The starting design was an antibody Fv set against the large ribosomal subunit protein uL23 from Planctomycetota, with its heavy-chain loops gathered around the target's C-terminal tail and its light chain lying mainly along the N-terminal stretch.

Target: MDDYNIIIRPLITEQGMHFANVKGAYSFEVNKRANKTQIKNAVERIYNVKVQKVRTANRKGKYRRKGRNYGMTPSWKKAVVVLDPDFHIDLF

Starting design: VH: EVQLVESGGGLVQPGGSLRLSCAASGFTFDYSGMDWVRQAPGKGLEWVADVNTYNGKIIYNQRFKGRFTLSVDRSKNTLYLQMNSLRAEDTAVYYCARGSLLTRARDYWGQGTLVTVSS VL: DIQMTQSPSSLSASVGDRVTITCKASQDVYFFLAWYQQKPGKAPKLLIYSIDNLLTGVPSRFSGSGSGTDFTLTISSLQPEDFATYYCQQGLRTPYTFGQGTKVEIK

Here is the predicted structure of the unmutated complex.
């Protein structure tokens, strides 16, 4: 699985910026089929860093209207990646 | 308040040298990507170089290889661009910008300093 | 180097119009795609990062979309203050590169 098919996008929130600066922990949307090792290796290759650990959680879709019809958006997978203390990825 | 203030621009002869400065304040300097980006009059934007201020790693646009040198003084929160062997095509406004290494977008830019290379 | 090609190079539109600017990369740039606004005599200003994320403080009439090599900036209802030049930028590989710009003029 290609690294950019594993790491779909970074998740940047106000709380996430604080945790990145203080704890070296960065949140991503990831492929639902990716395991922690694949996520670790992808982040290390994309950002040239060492990853200490990865935590994952499955997230529910959101209720959404499509015209006069209703449905749930697909579920997705969140990863929180903790870097080795010697490494940092800048946010805004 | 984030501030990036460029200075050191001016008129210089072809073959000359110039050192640009970017004084940064209002954010944690040691955790930022810092860039130089230039814009020739009436033209688009061209990335020059960046530094990861955390680990000091510098990456240059290869078209400026050997002529431009980026450096950082962490005690003054200041980014420098040493430009040597200047040519007329180096005439541009030079911007200092803060960048995210995560997204590699530049969320804050200084107002720029004009470099004119002319006889 | 990754080439970024914008179209159109310029456009004129009326206040209230929906404006669409496209950006094509010479190769897949994944999520490393940003949009900037630049007004005459001013520094560029980041609008959108990672394809579709609006920077805090940017009006909601701006939106981004696309994937792979094809990306779009949309202004849903053009306002007089939106007169500017817009640039896309890739951040996948150095040298980081910008599109040539799209000048938006208000009729």

All the structures here were modelled, and every effect on binding is a computed judgement of the interface, with nothing measured. H: and L: mark the binder's heavy and light chains, residues without a prefix belong to the target, and numbering runs sequentially along each chain.

CDR-H3 sat in the middle of the site. H:L101 and H:L102 made backbone hydrogen bonds with D90, and the H:L102 side chain nestled among P10, I12, F28, Y47, I89 and L91. On one flank, H:Y31 and H:Y54 rested against H88. On the other, CDR-L1 covered Y4, R9 and P10, while both chains touched the terminal F92.

Round 1 tried L:Y30R in CDR-L1, which scored about level with the start. The tyrosine had packed on Y4, and the arginine kept that contact while adding a salt bridge to D2. The pose also shifted: H:N52 gained a hydrogen bond to D90, but H:S100 lost its own, and H:Y54 came away from D86 and F87. The gains and losses may have cancelled, and the start remained the working design.

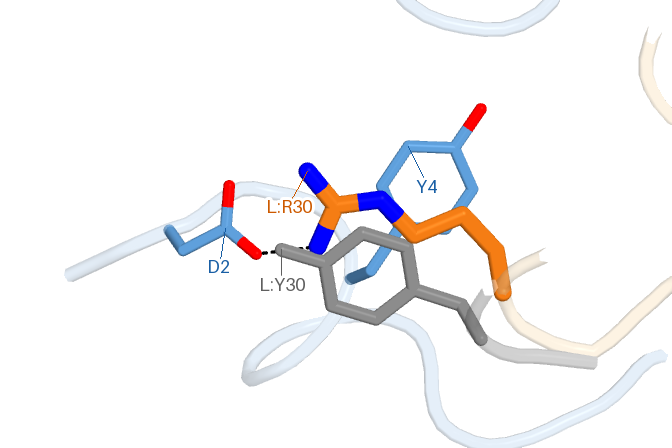
L:Y30R beside D2 and Y4, with the old side chain in gray, the new one in orange and target residues in blue. Each close-up shows one of several predicted models, with close polar atoms joined by dashes; a bond that most other predictions lack is treated as absent in the text.

In round 2, H:L101Y in CDR-H3 left predicted binding essentially unchanged. The leucine had packed on D90 and hydrogen-bonded to it through the backbone, whereas the tyrosine only grazed Y47, I89 and D90. The contacts did not explain why that loosening cost so little. The leucine stayed.

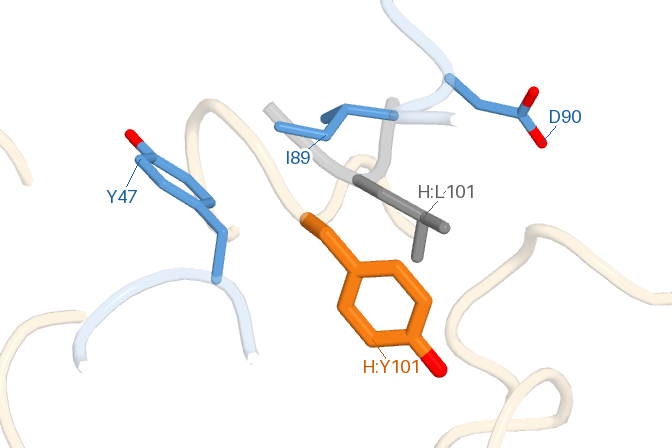
H:L101Y with Y47, I89 and D90.

Round 3 combined H:Y31K in CDR-H1 with H:G99N in CDR-H3, and the pair was predicted to improve binding. The lysine lay against H88 as the tyrosine had, and the asparagine, like the glycine, hardly reached D90. A positive charge might suit a tail carrying D86 and D90, but the lysine formed no salt bridge, and neither replacement was tested alone. Both entered the working design.

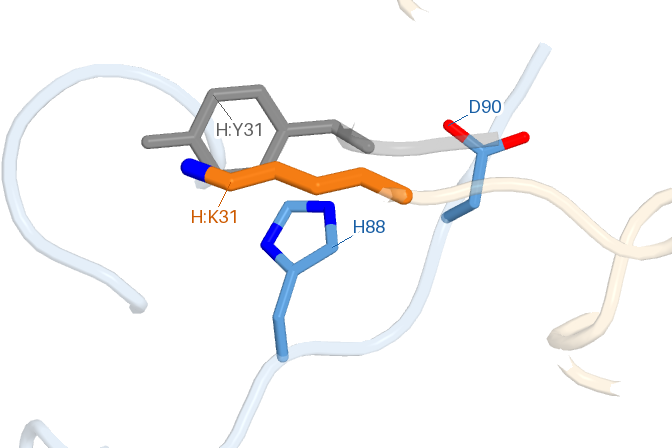
H:Y31K with H88 and D90.

Round 4 paired L:F31E in CDR-L1 with the framework replacement L:Y49V and scored far below the working design. L:F31 had packed across I8, R9 and P10, and L:Y49 against I12 and F92. With both rings gone, the variant could not be placed reliably on the target. Lost nonpolar packing was a plausible cause, although this round could not divide the blame. Both replacements were dropped.

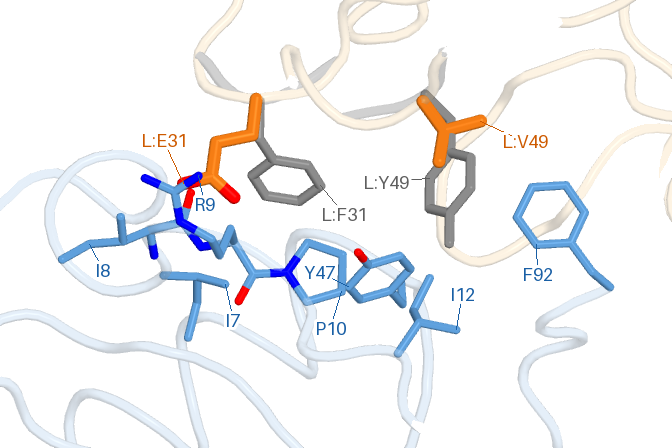
L:F31E and L:Y49V laid onto the earlier design's pose, with I7, I8, R9, P10, I12, Y47 and F92.

H:T103V, in CDR-H3, scored above the working design in round 5 and was kept. The threonine had packed on F92, while the valine settled against L91, and neighbouring H:L102 lost touch with I12. Valine is nearly the same shape as threonine, with a methyl in place of the hydroxyl. It probably suited this greasy end of the tail because it left no polar group to bury.

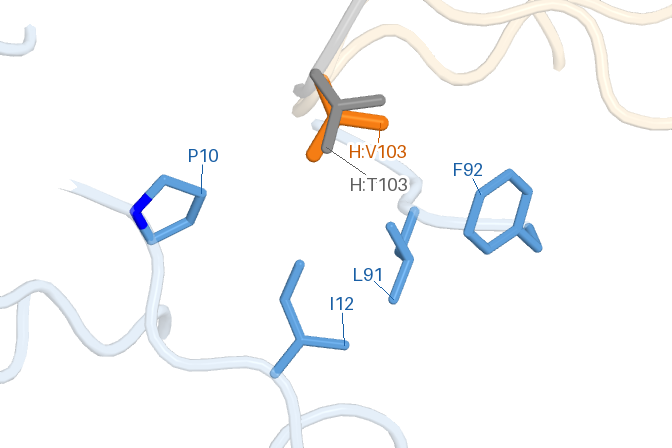
H:T103V with P10, I12, L91 and F92.

Round 6 brought together H:R98L in CDR-H3 and L:F32H in CDR-L1, with no appreciable change in predicted binding. The arginine had by then been resting on F92, but the leucine found no lasting partner. The histidine kept the phenylalanine's packing on Y4 and added a hydrogen bond to it. Elsewhere, H:L101, H:L102 and H:V103 picked up contacts with D90, I12 and F92 respectively, and H:S100 lost a hydrogen bond to the L91 backbone. One replacement may have offset the other, and neither was kept.

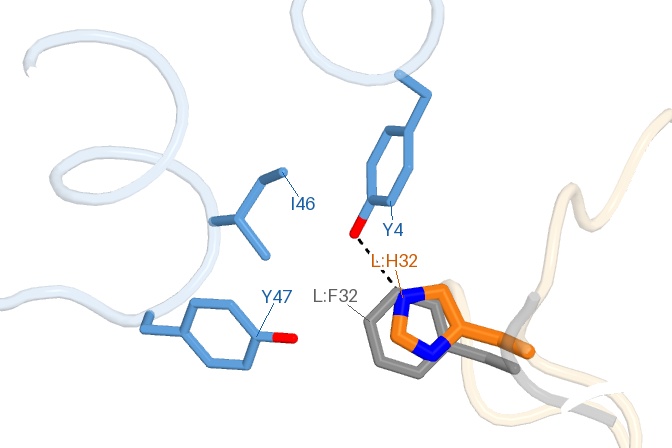
L:F32H with Y4, I46 and Y47.

In round 7, H:R98W was predicted to impair binding. The tryptophan gave up the arginine's contact with F92 without finding another, and H:S100 again lost its bond to L91, though H:L102 reached I12 and H:V103 reached F92. These changes resembled those of round 6, so they alone did not explain the drop. A bulky, rigid ring may have fitted the base of the loop poorly, or L:F32H may have masked a similar cost earlier. The arginine stayed.

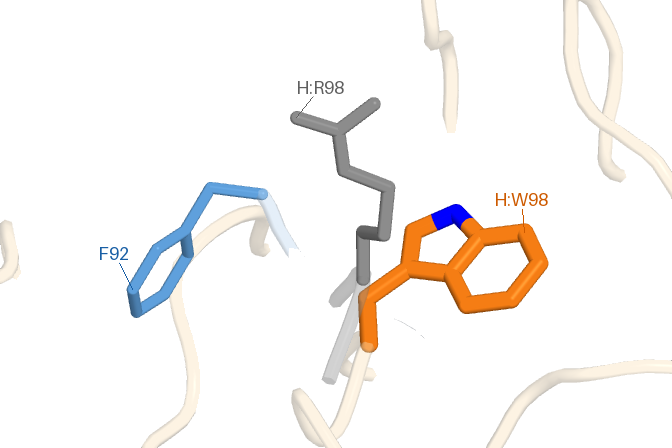
H:R98W with F92.

Round 8 tested H:Y54W in CDR-H2 alongside L:F31N, and the variant fell far below the working design. H:Y54 had hydrogen-bonded to the P85 backbone and packed on D86, F87 and H88, while L:F31 had covered I8 through P10. No dependable pose emerged afterwards. Tryptophan lacks the tyrosine hydroxyl and asparagine offers little nonpolar surface, so either could have hurt. The pair was discarded, with L:F31 now common to two large setbacks.

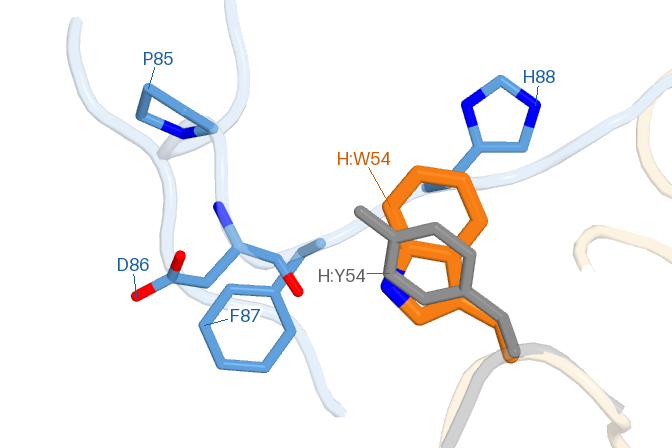
H:Y54W laid onto the earlier design's pose, with P85, D86, F87 and H88.

Round 9 applied L:Y30R to the updated working design, and it again scored about the same. The arginine preserved the packing on Y4, formed a salt bridge with D2 and hydrogen-bonded to N5, while H:V103 gained contact with F92. Polar contacts near a chain end compete with water and can cost flexibility, which may be why they added so little. The replacement was not adopted.

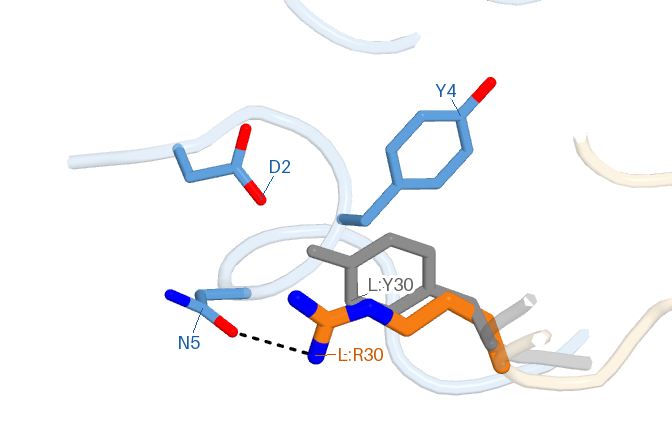
L:Y30R with D2, Y4 and N5.

Round 10 reversed a charge in CDR-H3 with H:R104D, which was predicted to impair binding severely. The arginine had hydrogen-bonded to the backbone of I46, in a target helix, and with aspartate the complex had no credible arrangement. Arginine is a long hydrogen-bond donor, well suited to a backbone carbonyl. Aspartate's short, negative side chain cannot do that job, which likely contributed to the loss. H:R104 was retained.

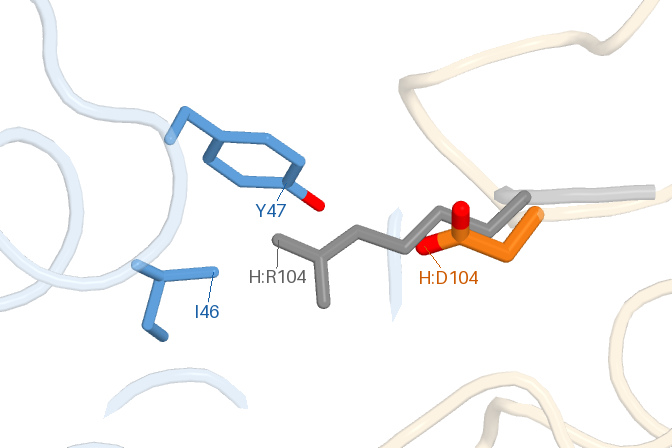
H:R104D with I46 and Y47.

L:Y49F, in round 11, scored on a par with the working design. The phenylalanine packed on I12 and F92 just as the tyrosine had, while H:V103 gained contact with F92 and H:R98 lost it. The hydroxyl therefore appeared dispensable, but removing it offered no advantage, and the tyrosine stayed.

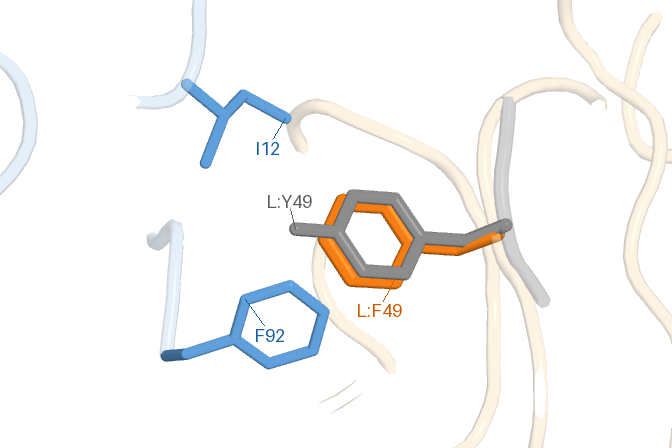
L:Y49F with I12 and F92.

Round 12 tried L:Y30H, which was predicted to improve binding and joined the working design. Like the tyrosine, the histidine simply packed on Y4. The new contacts came elsewhere, with L:F32 against I46 and H:L101 against D90. A smaller ring may have let the loops seat more closely, though that was only an inference. It was a useful contrast with arginine, which had made more direct contacts here without scoring higher.

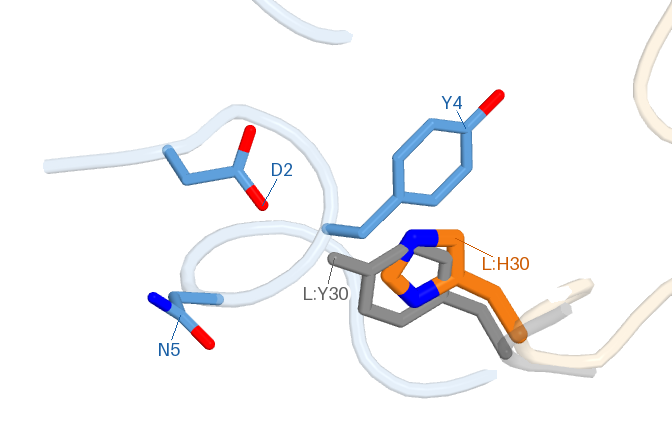
L:Y30H with D2, Y4 and N5.

Round 13 combined H:N99L with L:Y49S, and predicted binding held roughly steady. The leucine, like the asparagine, only brushed D90. The serine lost the tyrosine's packing on F92 and scarcely reached I12, but L:N53 took up contact with I12 and L:F31 extended to I7. Neighbours seemed able to cover for the missing ring, at least in this pairing, which cast more suspicion on L:F31E in round 4. Neither replacement was carried forward.

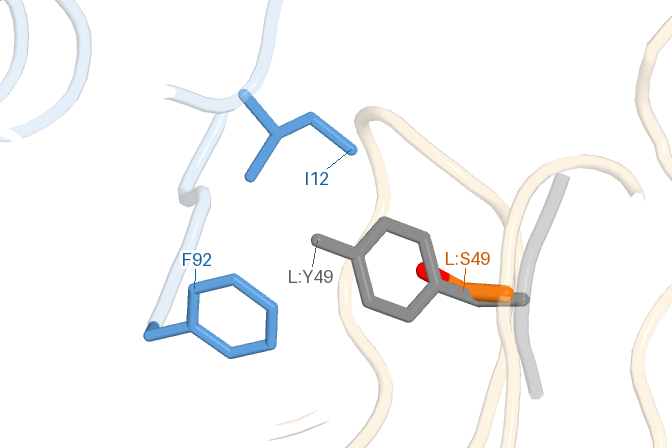
L:Y49S with I12 and F92.

In round 14, H:D107G in CDR-H3 scored above the working design and was adopted. The aspartate had packed on F92, which the glycine hardly touched. However, H:R98 now formed a salt bridge with D90 and a hydrogen bond to the L91 backbone, and the H:G33 backbone bonded to D90. An aspartate at this position in antibodies often pairs with the arginine at the base of the loop, so removing it may have freed H:R98 to face the target. It also took a negative charge away from the target's C-terminal end.

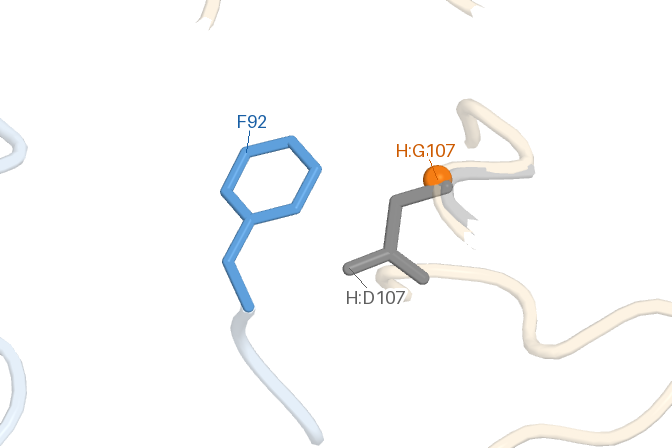
H:D107G with F92.

Round 15 made the single replacement L:F31V, which scored far below the working design and was rejected. The phenylalanine had spanned Y4, I8, R9 and P10, and the valine variant yielded no trustworthy pose. This isolated the position that rounds 4 and 8 had changed only in combination. Since valine is also nonpolar, the broad, flat ring seemed to matter beyond hydrophobicity alone.

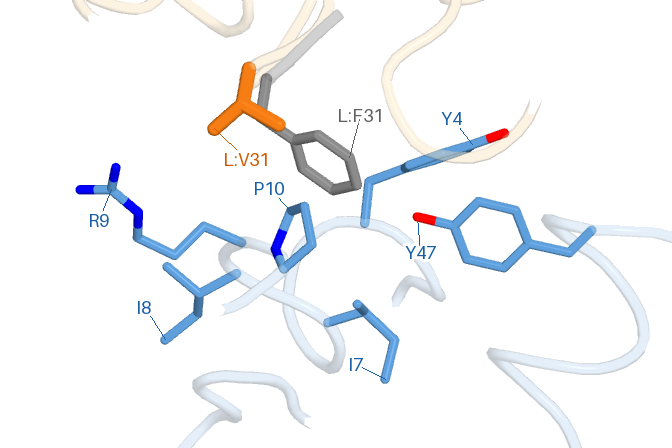
L:F31V with Y4, I7, I8, R9, P10 and Y47.

The best design overall was the one from round 14, carrying H:Y31K, H:G99N, H:T103V, H:D107G and L:Y30H. It scored far above the start, and its interface was modelled with confidence.

Final design: VH: EVQLVESGGGLVQPGGSLRLSCAASGFTFDKSGMDWVRQAPGKGLEWVADVNTYNGKIIYNQRFKGRFTLSVDRSKNTLYLQMNSLRAEDTAVYYCARNSLLVRARGYWGQGTLVTVSS VL: DIQMTQSPSSLSASVGDRVTITCKASQDVHFFLAWYQQKPGKAPKLLIYSIDNLLTGVPSRFSGSGSGTDFTLTISSLQPEDFATYYCQQGLRTPYTFGQGTKVEIK

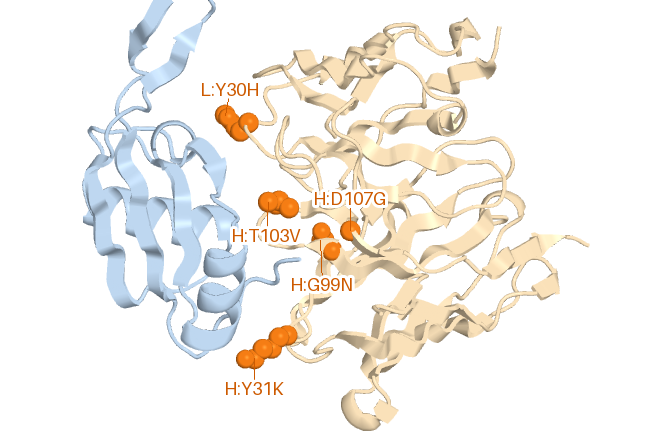
The whole final complex, with the target in pale blue, the binder in pale orange and side chains that differ from the start as orange spheres.

For this target, the predictions favored a binder that held the tail and the N-terminal stretch together. The clearest needs were a broad aromatic ring at L:F31, over Y4 and I8 through P10, and a long, positive donor at H:R104 for the I46 backbone. H:L102 filled the central hydrophobic patch and bonded to D90 through its backbone, though it was never varied. H:Y54 covered P85 through H88, but was changed only in a pair.

Around that core, the models preferred a small nonpolar side chain at H:V103 near L91 and F92, a compact ring at L:H30 against Y4, and H:R98 reaching D90, with glycine replacing H:D107. H:K31 and H:N99 were supported only together, and L:Y49 and H:L101 tolerated some change. The replacements to avoid were those that removed the L:F31 ring, put an acid in place of H:R104 or put tryptophan in place of H:R98, while an extra salt bridge to D2 brought no predicted gain.